The target was an HTH (helix-turn-helix) domain-containing protein from Flavobacteriales, and its sequence may represent just one domain. The site was a charged patch of helix, strand and loop with a few exposed aromatic rings, and the binder was a 118-residue nanobody.

Target sequence: MNISKIKHFIHLIEKERTGSPQESATKIGTSERSIYLYVKCIKKELKAPVRYSRFRKTYYFSEPGNLTWEWKKKR

Starting nanobody: QVQLVETGGGLVQPGGSLKLSCAASGSISSSYRMGWYRQAPGKQRELVATMLRGVPTYSEDSVKGRFTISRDNAKNTVYLQMNSLKPEDTAVYYCNAFDVRDDRLDYWGQGTQVTVSS

Structure prediction before any mutation:
Amino acid sequence: MNISKIKHFIHLIEKERTGSPQESATKIGTSERSIYLYVKCIKKELKAPVRYSRFRKTYYFSEPGNLTWEWKKKR
Amino acid sequence: QVQLVETGGGLVQPGGSLKLSCAASGSISSSYRMGWYRQAPGKQRELVATMLRGVPTYSEDSVKGRFTISRDNAKNTVYLQMNSLKPEDTAVYYCNAFDVRDDRLDYWGQGTQVTVSS
């Protein structure tokens, strides 16, 4: 699973510019199957409320929140 | 059914401020995300700022620190306070009500023109 590609996809979700799953795959440089796996990862592992709108042709987040991606040093 | 009416656009000098208003009529449930979009001539419409359940949920990088979304529940009105305006902020600004749980319920205002020019 490529973290850089997942981060890019999440950024597009935040901007509501992913397109369809196929368009997302093209923008990210991956397969449509990988897009579905990224969505599953985002929902199940990152616990982010991603949904797809076929009318807007984009993924979007349905609740307030954000993801933190960096190691934060304690001390 | 939701109807949205934007007001507050106009011509302003760079560095100036405007406050856009979006009056909503009809039933707005807590699942509606209220938002502002903008579209400059020849460009795609872009998301500017959103609010869901009284919480700002998104702000475009180019407007962070300058634009603030807010809401007056008593007036059923959403605002966009725009400070430190730049020529690149010139666009038609649209109010949007989007049901995050039922994406068929997606309502748009007519838009209000904002022009930033010396």

All structures and binding effects here came from computation, with nothing measured. Numbering runs sequentially along each chain, without an antibody scheme.

In the starting model, CDR3 lay along the target's Arg51 to Ser62, CDR2 covered Glu63 and Pro64, and CDR1 and the framework met Glu16. Each trial changed the template, meaning the best design so far, and was compared with it.

## Trial 1: p.Asn96Leu

Asn96, in the binder's CDR3, hydrogen-bonded to the target's Arg56. With leucine there, predicted affinity fell sharply, and no reliable binding pose emerged. Leucine cannot accept a hydrogen bond, so it probably made a poor neighbour for the charged arginine.

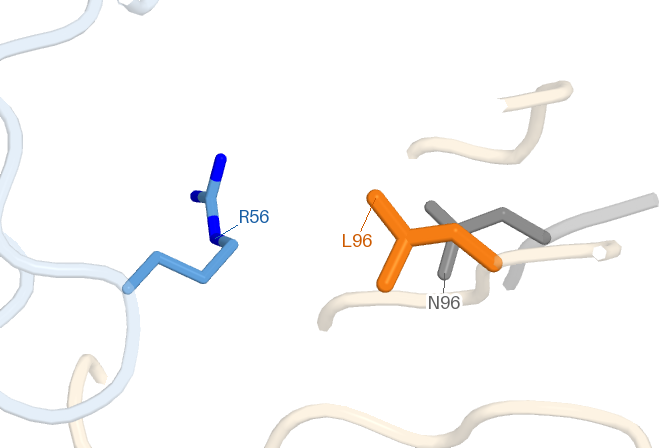
The p.Asn96Leu change beside Arg56, with the old side chain in gray, the new one in orange and target residues in blue. Throughout, dashed lines are the polar contacts of just the one model drawn; the text counts only contacts that most of the models share.

## Trial 2: p.Val100Asn

Val100 of CDR3 rested against the target's Tyr60 and Ser62, while its backbone hydrogen-bonded to Arg51 and Tyr60. Asparagine was predicted to be very damaging, leaving the binder's placement uncertain. Valine favors an extended backbone, so its shape may have helped align those bonds.

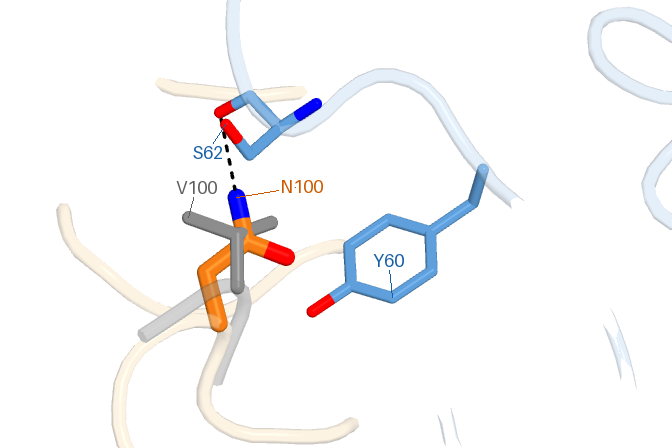
The p.Val100Asn change with the target's Tyr60 and Ser62.

## Trial 3: p.Phe98Gln

The ring of Phe98, also in CDR3, lay against the target's Arg56 and Tyr60. The glutamine variant ranked far worse and had no dependable pose. An aromatic face suits both arginine and tyrosine, and a flexible amide was probably a poor substitute.

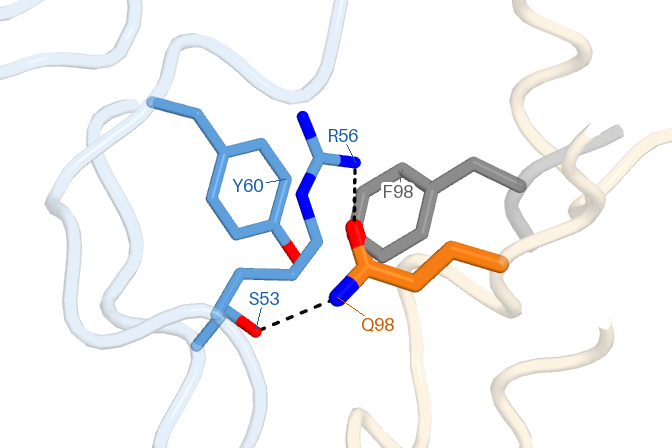
The p.Phe98Gln change with the target's Ser53, Arg56 and Tyr60.

## Trial 4: p.Arg104Asn

Arg104 in CDR3 leaned on the target's Phe55. Shortening it to asparagine lowered predicted affinity steeply.

Asn104 made no lasting contact. The binder's Asp106 replaced Asp103 against Phe55, and its Arg45 lost a backbone hydrogen bond to the target's Arg17. Arginine's reach and its attraction to aromatic rings may both have mattered.

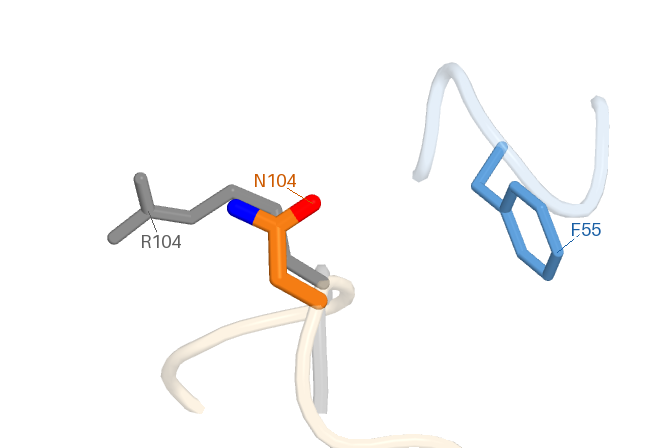
The p.Arg104Asn change with the target's Phe55.

## Trial 5: p.Phe98Leu

Leucine kept position 98 hydrophobic but removed the ring that touched the target's Arg56 and Tyr60. This was predicted to be highly damaging, and no convincing pose was found. Hydrophobicity alone was apparently not enough.

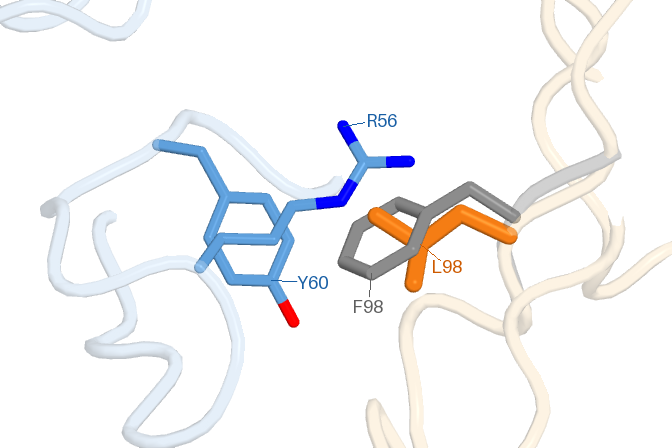
The p.Phe98Leu change with the target's Arg56 and Tyr60.

## Trial 6: p.Tyr58Asp

Tyr58, on the CDR2 side of the binder, rested against the target's Glu14. With aspartate in its place, predicted affinity rose, and this design became the template.

Asp58 had no consistent partner. The binder's Val100 also stopped packing against the target's Tyr60, and Arg101 lost its salt bridge to Glu63. These contacts did not explain the gain.

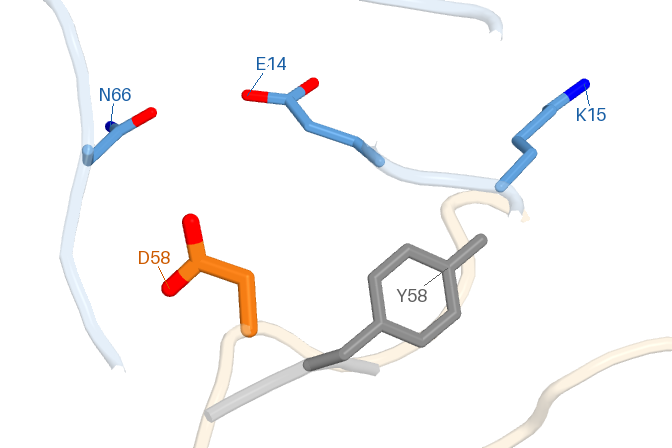
The p.Tyr58Asp change with the target's Glu14, Lys15 and Asn66.

## Trial 7: p.Phe98Lys

On the Asp58 template, lysine replaced the Phe98 ring beside the target's Arg56 and Tyr60. The variant ranked much worse and could not be placed with confidence. Besides removing the ring, the change put a positive charge near Arg56, which may have added repulsion.

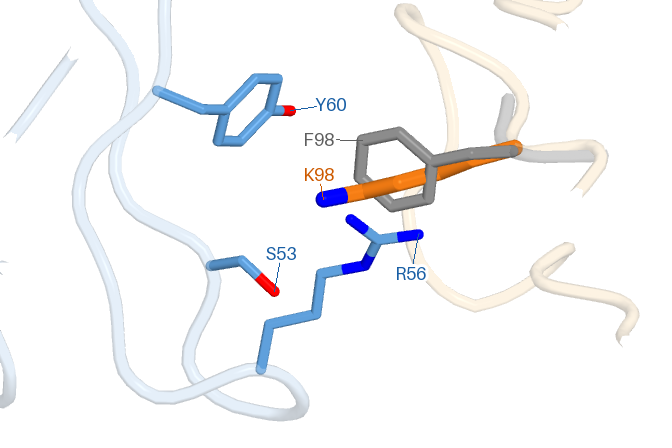
The p.Phe98Lys variant laid onto the earlier design's pose, with the target's Ser53, Arg56 and Tyr60.

## Trial 8: p.Arg104Phe

This change swapped the arginine touching the target's Phe55 for an aromatic ring. Predicted affinity dropped heavily, and the pose became unreliable. Two phenylalanines can stack, but this position seemed to need arginine's length or charge.

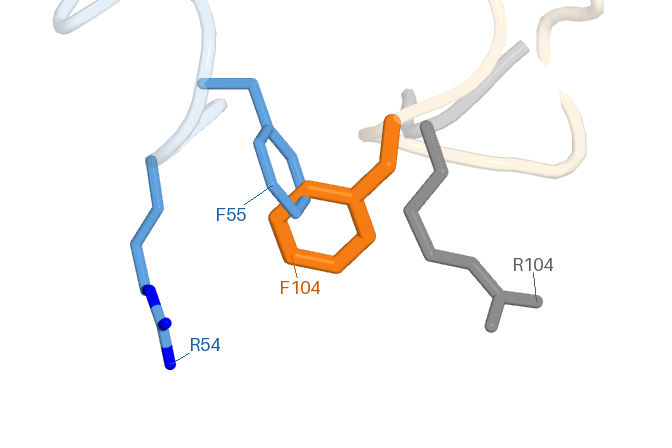
The p.Arg104Phe variant laid onto the earlier design's pose, with the target's Arg54 and Phe55.

## Trial 9: p.Asp103Glu

Asp103 in CDR3 hydrogen-bonded to the target's Ser53 and the backbone of Arg54, and it nestled against Ser53 and Phe55. Glutamate, one carbon longer, was predicted to be damaging.

Glu103 still touched Ser53 and Phe55 but formed neither hydrogen bond. The extra length probably carried the carboxylate out of position.

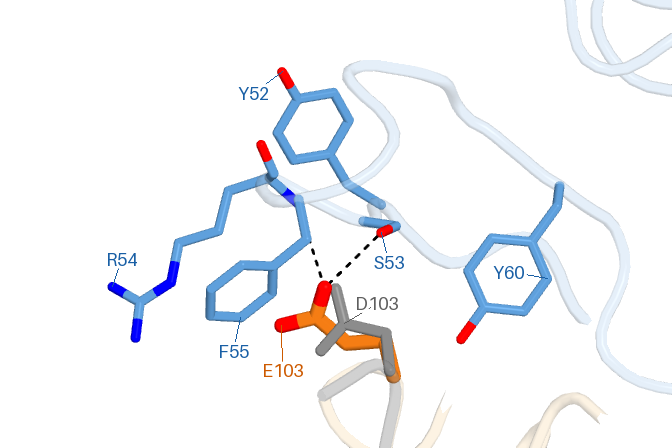
The p.Asp103Glu change with the target's Tyr52, Ser53, Arg54, Phe55 and Tyr60.

## Trial 10: p.Asp103Asn

Asparagine matched the size of Asp103, the partner of the target's Ser53 and Arg54 backbone, but lacked its charge. It ranked far worse, with no trustworthy pose. Taken with glutamate, this suggested that the site needed both a carboxylate and a short reach.

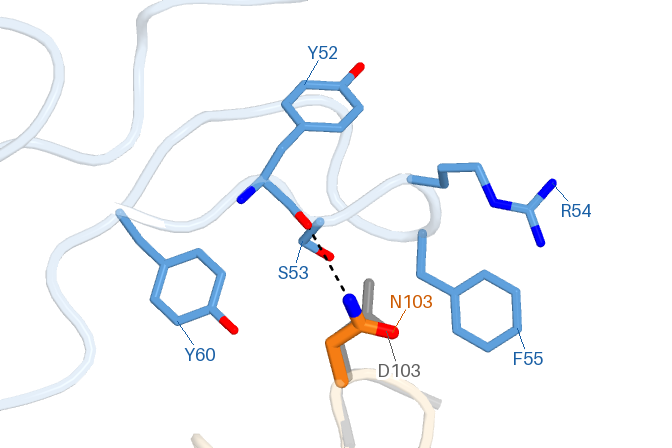
The p.Asp103Asn change with the target's Tyr52, Ser53, Arg54, Phe55 and Tyr60.

## Trial 11: p.Arg104Ile

Branched, nonpolar isoleucine took the place of Arg104 next to the target's Phe55. The change was predicted to be severely damaging, and the complex had no well-defined arrangement. Like asparagine and phenylalanine, isoleucine lacked a long, positively charged side chain, a plausible common cause.

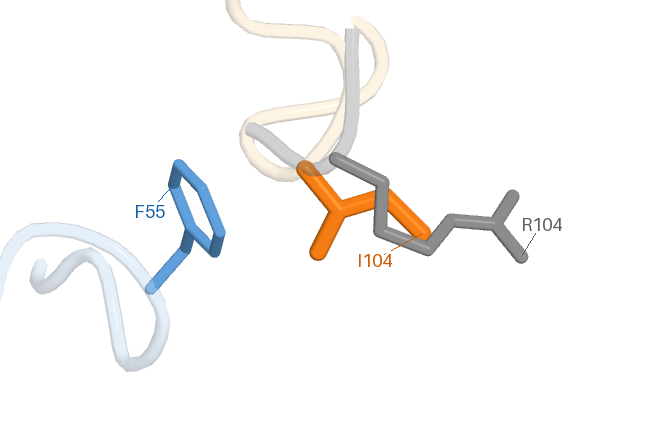
The p.Arg104Ile change with the target's Phe55.

## Trial 12: p.Phe98Leu

Leucine again replaced the ring lying against the target's Arg56 and Tyr60, now with Asp58 present. Predicted affinity fell a long way.

This time a pose emerged, in which Leu98 reached Tyr60 but not Arg56. The binder gained contacts from Arg33 to the target's Phe61 backbone, from Tyr37 to Glu16 and from Glu60 to Lys15. It lost the Arg53 salt bridge to the target's Glu63, along with hydrogen bonds from Val100 to Tyr60 and Asp103 to Ser53. The binder appeared to have shifted without the ring.

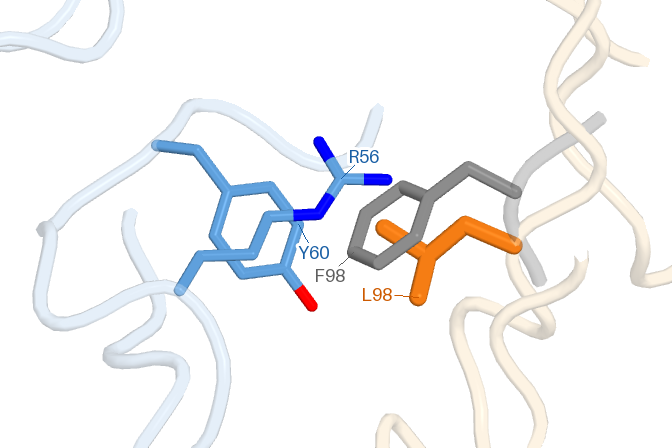
The p.Phe98Leu change with the target's Arg56 and Tyr60.

## Trial 13: p.Thr57Phe

Thr57 in CDR2 touched the target's Pro64. Phenylalanine was predicted to be advantageous, and it joined Asp58 in the template.

Phe57 covered both Pro64 and Glu63. Aromatic rings pack well against proline, and the broader side chain probably buried more of this loop than threonine could.

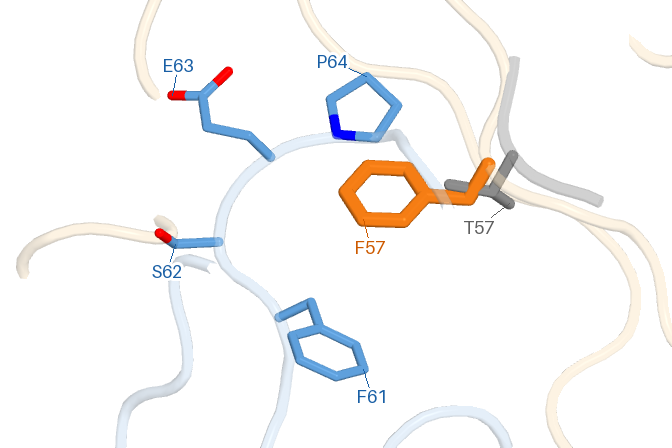
The p.Thr57Phe change with the target's Phe61, Ser62, Glu63 and Pro64.

## Trial 14: p.Phe98Val

With Phe57 and Asp58 in place, valine replaced Phe98 at its contact with the target's Arg56 and Tyr60. The design ranked much worse.

Val98 only grazed Arg56. The binder's Tyr37 gained packing against the target's Glu16, as did Phe57 against Ser62, but Val100, Arg101 and Asp103 each lost a hydrogen bond. The small side chain likely left CDR3 poorly supported.

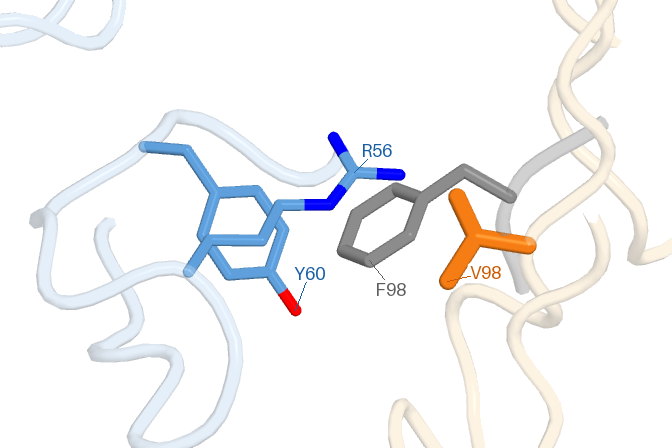
The p.Phe98Val change with the target's Arg56 and Tyr60.

## Trial 15: p.Phe98Leu

Leucine was also tried on this template, in place of the ring spanning the target's Arg56 and Tyr60. The predicted loss of affinity was large.

Leu98 kept only Tyr60. The Arg33 and Tyr37 contacts from trial 12 returned, and the binder's Glu46 paired with the target's Arg17. However, the binder's Arg53 lost its salt bridge, and Val100 and Arg101 each lost a backbone hydrogen bond. Extra contacts elsewhere apparently could not compensate.

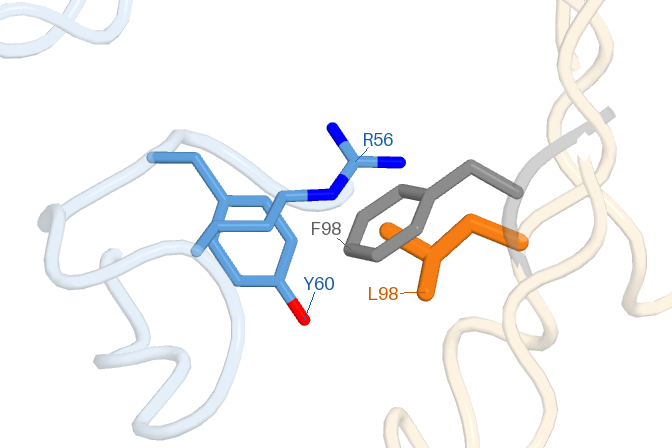
The p.Phe98Leu change with the target's Arg56 and Tyr60.

## Trial 16: p.Asp103Phe

Phenylalanine replaced the aspartate that hydrogen-bonded to the target's Ser53 and Arg54 and touched Phe55. It was predicted to be very damaging and gave no credible pose. Any ring stacking with Phe55 presumably failed to offset the loss of the carboxylate.

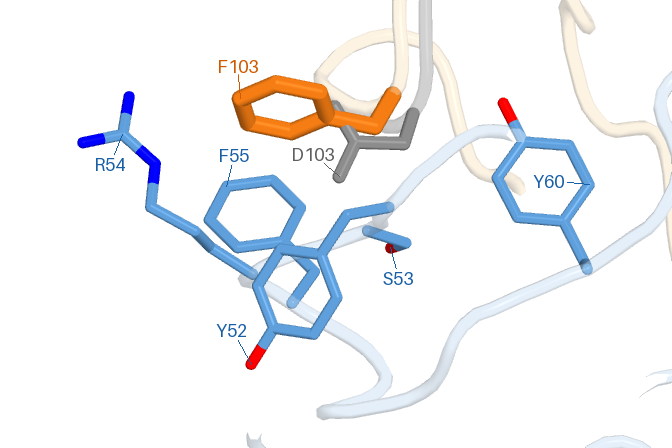
The p.Asp103Phe change with the target's Tyr52, Ser53, Arg54, Phe55 and Tyr60.

## Trial 17: p.Asp103Trp

Tryptophan put a still larger ring where Asp103 met the target's Ser53, Arg54 and Phe55. The variant ranked worse.

Trp103 spread across all three residues but made neither hydrogen bond. That broad contact may have softened the loss compared with phenylalanine.

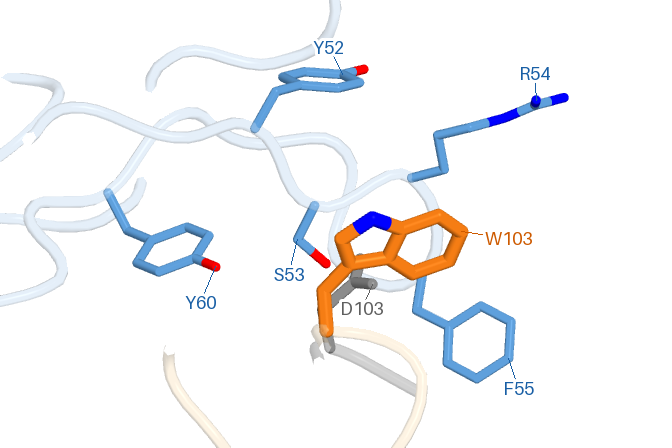
The p.Asp103Trp change with the target's Tyr52, Ser53, Arg54, Phe55 and Tyr60.

## Trial 18: p.Phe98Ile

Isoleucine offered another nonpolar shape in place of Phe98, against the target's Arg56 and Tyr60. Predicted affinity fell sharply.

Ile98 scarcely reached Arg56. As with leucine on this template, the binder's Arg33 and Tyr37 gained contacts while Arg53, Val100 and Arg101 lost them. The flat ring again seemed necessary to seat CDR3.

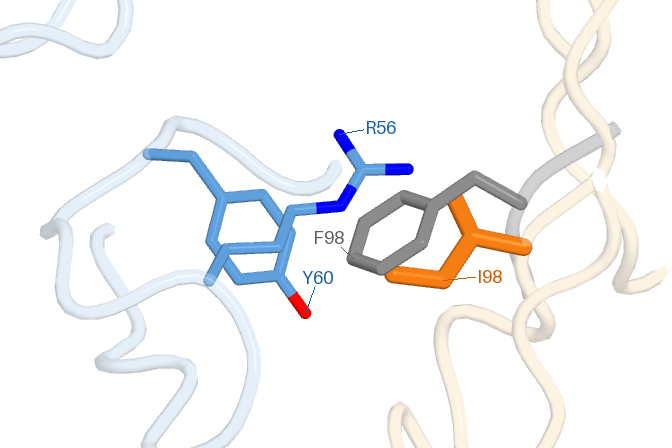
The p.Phe98Ile change with the target's Arg56 and Tyr60.

## What the target wanted

The best design was p.Thr57Phe/p.Tyr58Asp, which ranked far better than the start and had a confidently predicted interface.

Final nanobody: QVQLVETGGGLVQPGGSLKLSCAASGSISSSYRMGWYRQAPGKQRELVATMLRGVPFDSEDSVKGRFTISRDNAKNTVYLQMNSLKPEDTAVYYCNAFDVRDDRLDYWGQGTQVTVSS

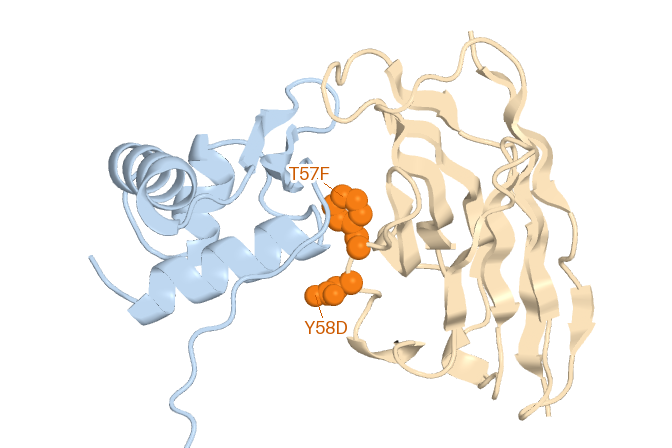
The whole final complex, with the target in pale blue, the binder in pale orange and the side chains that differ from the start as orange spheres.

The predictions favored keeping the binder's CDR3 intact. Asn96 supplied a polar partner for the target's Arg56, Phe98 a flat ring against Arg56 and Tyr60, and Val100 a compact nonpolar side chain with a hydrogen-bonding backbone. Asp103 offered a short carboxylate to Ser53 and Arg54, and Arg104 a long cationic side chain over Phe55. Untested salt bridges surrounded them, from the binder's Arg33, Arg53 and Asp106 to the target's Glu16, Glu63 and Arg56, respectively.

The predicted gains came on the CDR2 side, with an aromatic ring at 57 over the target's Glu63 and Pro64, and aspartate at 58. In the final model Asp58 hydrogen-bonded to the target's Asn66 but also sat near the like-charged Glu14, so the basis of its benefit remained uncertain.

The predictions argued against losing the ring at 98, making 96 nonpolar or 100 polar, lengthening or neutralizing Asp103, and trading Arg104 for an uncharged residue.